Mutating a nanobody against glutaredoxin

The target is glutaredoxin from Gammaproteobacteria: MSNIIIYTTAYCPYCVHAKRLLDSKTIEYTEISVGSDPTKRADMMQKSQRRTVPQIFNGDTHIGDCMELYGFESDGTLDKLLA

The starting nanobody, numbered sequentially along its chain, is: EVQLVESGGGLVQPGGSLRLSCAASGRTDSIIVSAWYRQAPGKGRELVAGIFRGLGIDYADSVKGRFTISRDNAKNTLYLQMNSLRPEDTAVYYCVAFTESDDDDDYIDYEERAYWGQGTLVTVSS

Here is the predicted structure of the unmutated complex.
């Protein structure tokens, strides 16, 4: 079973855009807001080695940011990464 | 720095149309997302439509088929054509530019990287 997690902040347009792609695929995901929680922000940064939102994971596997998510969709590999 | 000036709001009957304009000036070459957000009374701001560098255009489900975002790069002007307006579209509409940062200390809080217009009120009422 997949365990899709997305790290976000308020008003983040790329976060909304990434979520809209996941929603279009009927993917259930857990959203973790990092804007008000420094511990969650540090955790995201350590696990992804990135400083920006969104960051999308399947369990312990880092899928990528919004651009990468759409790139995987475009080249036909995203469904496997989300599985 | 980016400055944004919206225009085109007003009072309109249900089923009517409005066209919002947003003139941008300043460092417009740094913009990575051009967007319209709206804030209905008692609610938070929501992304209505956006043009994303490298990804294209996105719309909220509630406005698909009725609203069209566009940009005239020669005039540095962002538009929102709103057709088939409904009372639930009543809100203050904000033009927003999100910029890329040159700084390695990029923050994950997009509110600090956003430039907002003053907003223009759209009222849909009979």
């Amino acid at each position: 079973m997949s365990n899709i997690i997305i790290y976000t902040t308020a008003y983040c347009p790329y976060c909304v855009h990434a979520k809209r792609l996941l929603d279009s695929k009927t993917i259930e995901y857990t959203e973790i807001s990092v804007g008000s929680d420094p511990t969650k922000r540090a955790d995201m940064m350590q696990k992804s080695q990135r400083r920006t939102v969104p960051q999308i994971f399947n369990g312990d596997t880092h899928i990528g940011d919004c651009m990468e998510l759409y790139g995987f969709e475009s080249d036909g590999t995203l469904d496997k990464l989300l599985a | 720095e980016v400055q944004l000036v919206e225009s085109g709001g007003g009072l309109v009957q249900p089923g009517g149309s409005l066209r919002l304009s947003c003139a941008a000036s300043g460092r417009t070459d740094s913009i990575i997302v051009s967007a319209w957000y709206r804030q209905a009374p008692g609610k938070g701001r929501e992304l209505v439509a956006g043009i994303f560098r490298g990804l294209g255009i996105d719309y909220a489900d509630s406005v698909k088929g009725r609203f069209t975002i566009s940009r005239d790069n020669a005039k540095n002007t962002l538009y929102l054509q709103m057709n088939s307006l409904r009372p639930e579209d009543t809100a203050v509409y904000y033009c927003v530019a999100f910029t890329e940062s040159d700084d390695d200390d990029d923050y994950i809080d997009y509110e600090e990287r956003a430039y907002w217009g003053q907003g223009t009120l759209v009222t849909v009422s009979s």

All structures and binding effects here are computational predictions, not experimental measurements.

1. In the I32V variant, predicted recognition of the target is about equal to that of the starting design. This CDR1 position only grazes target Y14, whether it holds isoleucine or valine, so the missing methyl group probably contributes little. The starting design remains the best design so far.

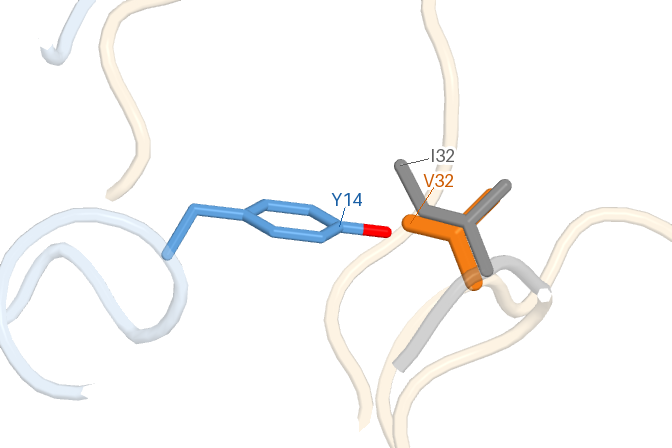
I32V beside target Y14, with the old side chain gray, the new one orange and the target blue. Only one of the repeated predictions is pictured each time, with dashes for its possible hydrogen bonds; a bond that most other predictions lack is treated as absent in the text.

2. Engagement of the target by the F52Y+D58T+D109M+Y110F variant is predicted to wane sharply. Originally, binder F52 rests against target P13, Y14 and H17, binder D58 pairs with target H17 and R20, and binder Y110 covers target C12, P13, Y14 and V53. Binder D109 has no stable contact. The candidate cannot be placed reliably, so the damaging mutation is unidentified, and none is kept.

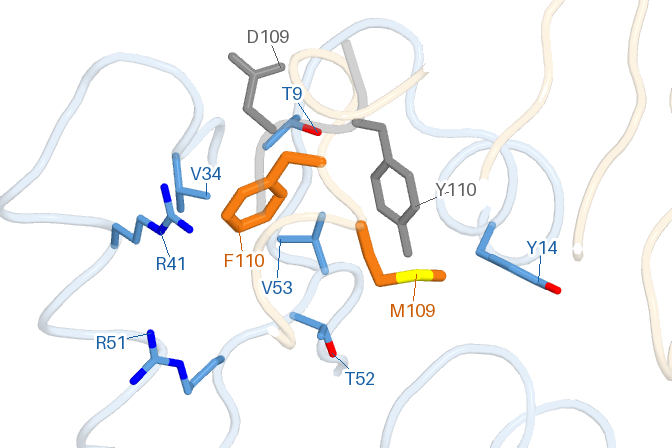
Y110F+D109M with target T9, Y14, V34, R41, R51, T52 and V53.

3. The Y107Q variant is expected to bind about as strongly as the best design so far. The CDR3 tyrosine only brushes target R41, and glutamine finds no lasting partner, suggesting that the tyrosine adds little. Nearby gains and losses may cancel: binder D109, for example, gains a salt bridge to target R41, while binder Y110 leaves target P13. The mutation is not retained.

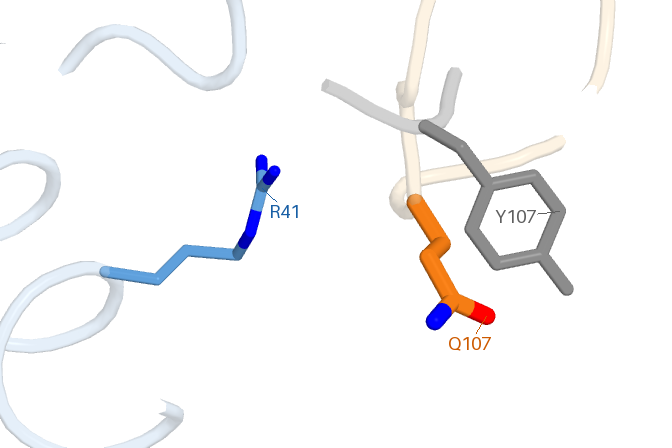
Y107Q beside target R41.

4. With L55V+Y107A on the binder, predicted binding is down. In CDR2, valine preserves leucine's contacts with target Y14, H17 and M67 but no longer reaches Y70. Binder A107 only skims the target, and framework Y37 loses its packing against target Y11. Since position 107 tolerates glutamine, shortening L55 is the likelier cause, though it is not tested alone. Both mutations are dropped.

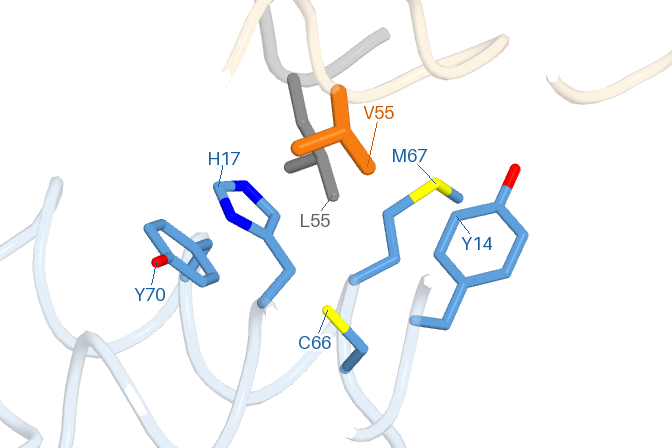
L55V with target Y14, H17, C66, M67 and Y70.

5. Grafting D58Q+Y110M onto the best design so far loosens its modelled grip on the target. Glutamine keeps the hydrogen bond to target H17 but, being neutral, loses the salt bridge to R20. Methionine still meets target P13 and Y14 but gives up C12 and V53. Either loss could outweigh the gains elsewhere, including a salt bridge from binder D109 to target R41. Neither mutation is kept.

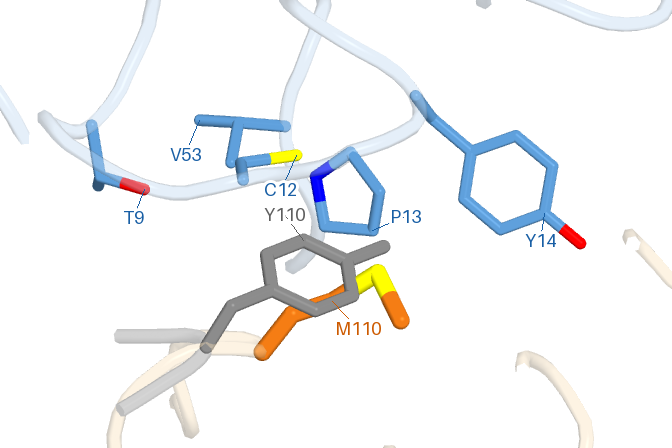
Y110M with target T9, C12, P13, Y14 and V53.

6. When I32M+V33M+L55F+I108E enters the binder, predicted affinity falls steeply. The mutations enlarge binder V33, which lies on target P13 and Y14, and binder L55, which reaches target M67 and Y70. They also put a charge where binder I108 meets target R41 and T52. Crowding is plausible, but there is no dependable model of the complex to show it. The candidate is set aside.

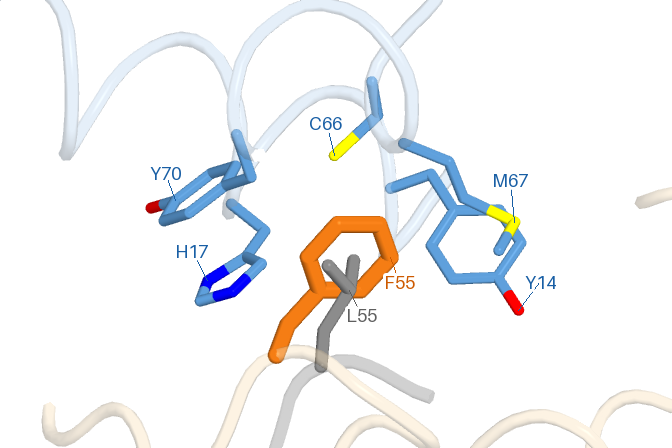
L55F with target Y14, H17, C66, M67 and Y70.

7. In the F52Y variant, predicted recognition is poorer than in the best design so far. The CDR2 ring still contacts target P13, Y14 and H17, and its new hydroxyl hydrogen-bonds to the P13 backbone. Binder Y37, however, loses its packing against target Y11. The new bond may not repay the cost of fitting a larger, more polar group here, and F52 stays.

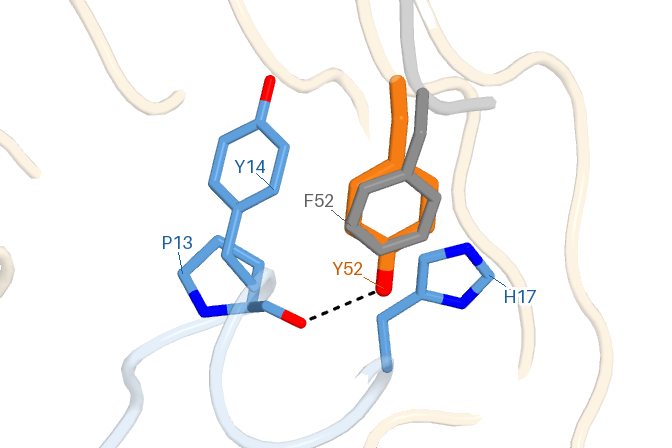
F52Y with target P13, Y14 and H17.

8. Engagement by the F52W+Y59N variant is computed to weaken greatly. Tryptophan, like tyrosine, keeps the old contacts and bonds to the backbone of target P13. Around target R20, a backbone hydrogen bond passes from binder L47 to N59, binder D61 forms a salt bridge, and binder K64 brings a like charge close. Either the bulkier ring or this rearrangement could be responsible, and both mutations are discarded.

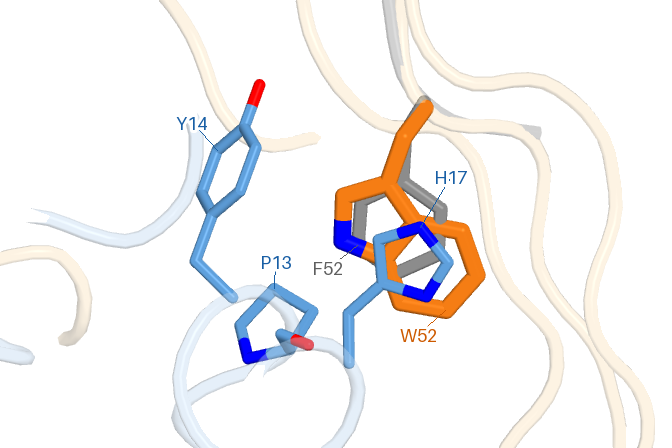
F52W with target P13, Y14 and H17.

9. The F52W+R53L+D106R+Y107E variant is expected to bind far less strongly than the best design so far. Binder R53, D106 and Y107 make only glancing contacts beforehand. Tryptophan again adds bulk at position 52, and D106R puts a positive charge near target R51. Both are plausible liabilities, but the binding geometry is too uncertain to confirm either. Nothing is carried forward.

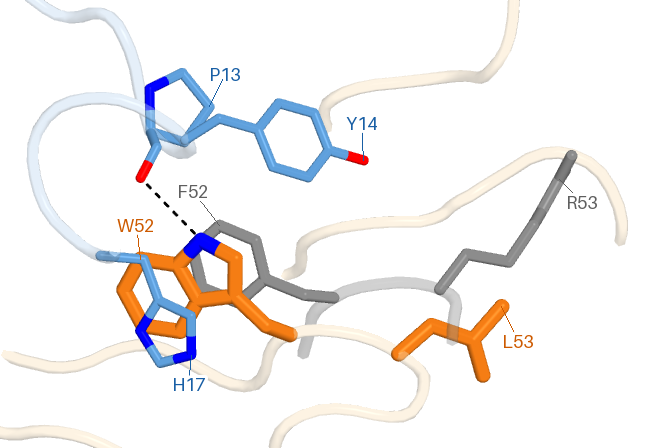
F52W+R53L with target P13, Y14 and H17.

10. With L55T+D58E on the binder, predicted binding is sharply down. Threonine is shorter and more polar than the leucine lying against target Y14, H17, M67 and Y70. Glutamate keeps the charge that pairs with target R20 but extends its reach. No reliable arrangement emerges to distinguish these effects, and the pair is dropped.

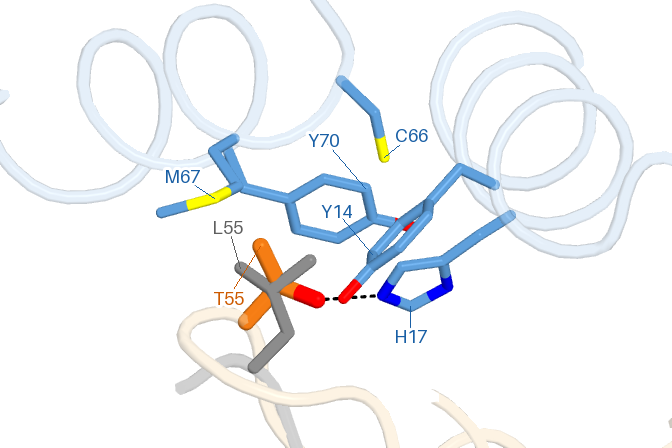
L55T with target Y14, H17, C66, M67 and Y70.

11. Grafting G54R+Y107F onto the best design so far improves its predicted grip. Binder position 54 only grazes target M67, before and after. Phenylalanine 107, unlike the loosely placed tyrosine, settles among target T9, V34, R41, M44, M45 and V53. Binder I108 gains a backbone-to-backbone hydrogen bond with target R51, although binder Y110 leaves target P13 and V53. Removing the hydroxyl probably lets the ring enter a largely nonpolar pocket, but neither mutation is tested alone. Both are carried forward.

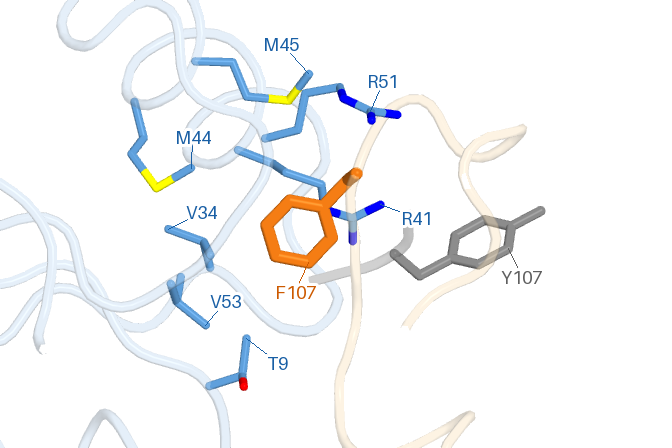
Y107F with target T9, V34, R41, M44, M45, R51 and V53.

12. When D29S+I57P+D106E+I108V enters this new design, predicted affinity falls. Binder positions 29 and 57 stay off the target, E106 makes a backbone hydrogen bond to target R51, and V108 retains isoleucine's contacts. Binder L55 loses target Y14, perhaps because proline alters CDR2, but the contacts offer no firm explanation. The candidate is not kept.

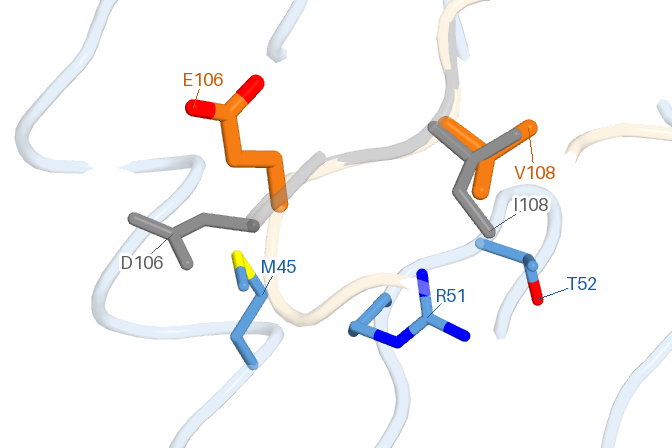
I108V+D106E with target M45, R51 and T52.

13. In the D106F+F107D+Y110A+E111S variant, predicted recognition is poorer than in the best design so far. Aspartate at 107 abandons the pocket, where burying a charge would probably be costly. Alanine at 110 loses target C12 and Y14, serine at 111 loses target A10 and Y11, and binder F106 finds no steady partner. These CDR3 losses cannot be separated, and all the mutations are discarded.

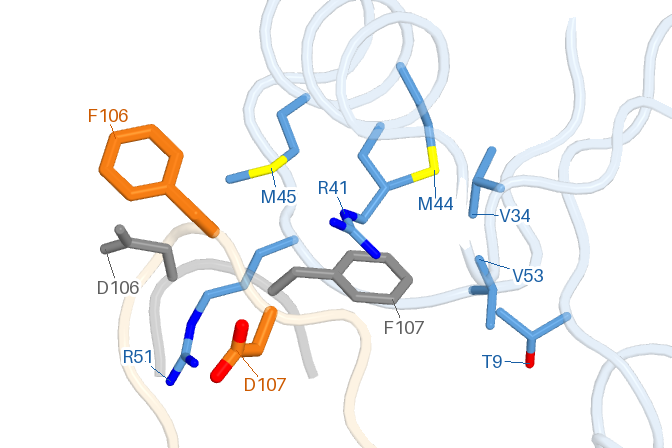
F107D+D106F with target T9, V34, R41, M44, M45, R51 and V53.

14. Engagement by the F52L variant is predicted to intensify. Leucine holds target Y14 and H17 but releases P13, which binder L47 now contacts, while binder L55 gains target C66. Given the poorer results with tyrosine and tryptophan, a smaller nonpolar side chain may let its neighbours sit closer. This candidate becomes the best design so far.

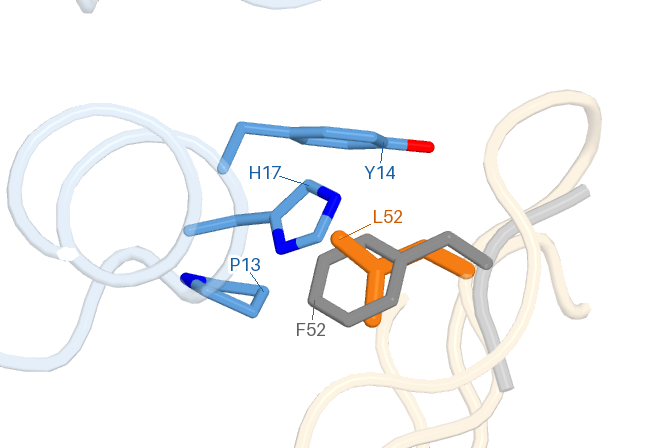
F52L with target P13, Y14 and H17.

15. The S101P+D106E+I108Y+E111D variant is expected to bind more strongly than the best design so far. Tyrosine 108 preserves isoleucine's contacts with target R51 and T52 and adds a hydrogen bond to R51. Aspartate 111 keeps glutamate's bond to the target A10 backbone and adds bonds to target T9 and the Y11 and C12 backbones, suggesting that the shorter acid fits this loop better. Binder P101 makes no steady contact, and position 106 loses its backbone bond to target R51. All are carried forward, with their separate contributions unresolved.

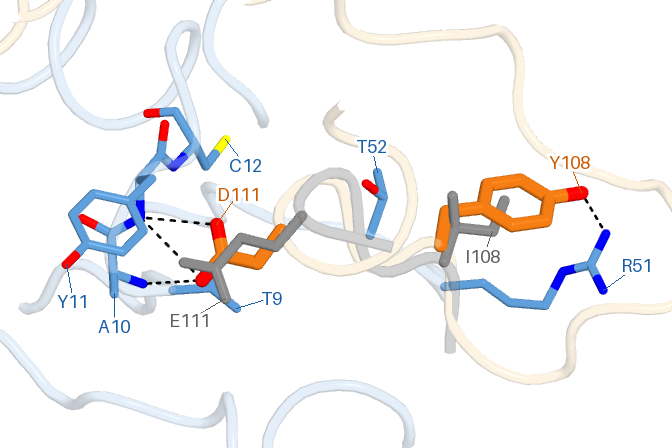
E111D+I108Y with target T9, A10, Y11, C12, R51 and T52.

16. With F98A+D109Y on the binder, predicted binding is far down. Alanine removes the CDR3 ring resting on target P13, while tyrosine turns a slight touch on target G35 into packing. Binder Y110 shifts from target Y14 to Y11 and P13, and binder L47 and D111 lose hydrogen bonds to target R20 and T9, respectively. Either mutation could cause this disturbance, and neither is retained.

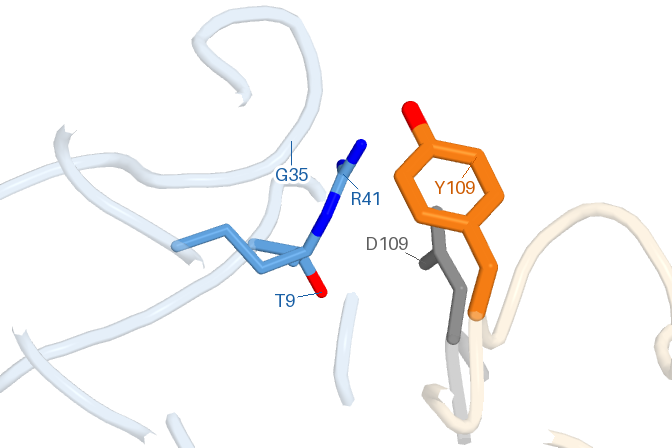
D109Y with target T9, G35 and R41.

17. Grafting V33I+Y108D onto the best design so far greatly loosens its modelled grip. Isoleucine keeps valine's contacts with target P13 and Y14. Aspartate stays against target R51 and T52, exchanging tyrosine's side-chain hydrogen bond for a salt bridge with R51. The contacts do not explain so large a decline, and the pair is rejected.

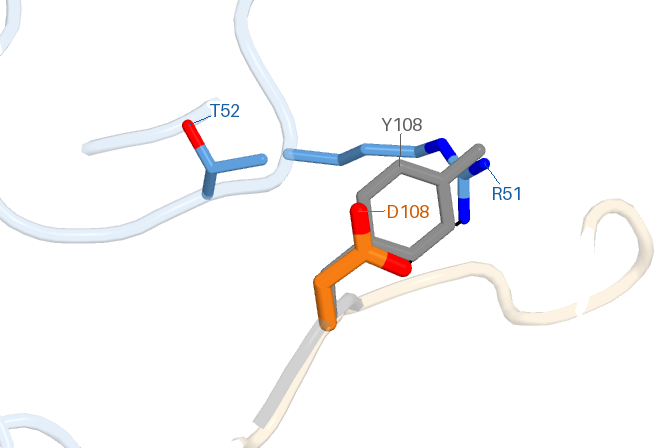
Y108D with target R51 and T52.

The best design overall is candidate 15, which carries F52L+G54R+S101P+D106E+Y107F+I108Y+E111D. It is predicted to bind far better than the starting design, with a confidently modelled interface. Its sequence is: EVQLVESGGGLVQPGGSLRLSCAASGRTDSIIVSAWYRQAPGKGRELVAGILRRLGIDYADSVKGRFTISRDNAKNTLYLQMNSLRPEDTAVYYCVAFTEPDDDDEFYDYDERAYWGQGTLVTVSS

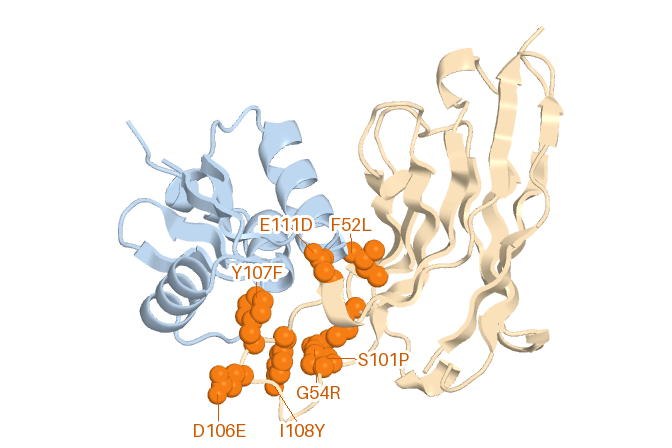
The final complex, with the target pale blue, the binder pale orange and side chains that differ from the start as orange spheres.

In CDR3, the predictions favor phenylalanine at 107 for the pocket around target V34, M44, M45 and V53, tyrosine at 108 beside target R51 and T52, and a short acid at 111 for the target loop from T9 to C12. Each of these preferences is inferred from combined mutations. They also favor retaining the aromatic binder residues F98 and Y110 against target C12 to Y14.

In CDR2, the predictions favor leucine at 52 against target Y14 and H17, leucine at 55 reaching target M67 and Y70, and aspartate at 58 pairing with target H17 and R20. Binder V33 and L47 add nonpolar contact around target P13, while framework Y37, R45 and W116 surround target Y11.

The changes to avoid are larger or more polar rings at binder position 52 and, on the weaker evidence of combined mutations, resizing L55, enlarging V33, replacing D58, removing the rings at 98 or 110, and placing acids at 107 or 108. An added hydrogen bond or salt bridge does not by itself ensure better predicted binding.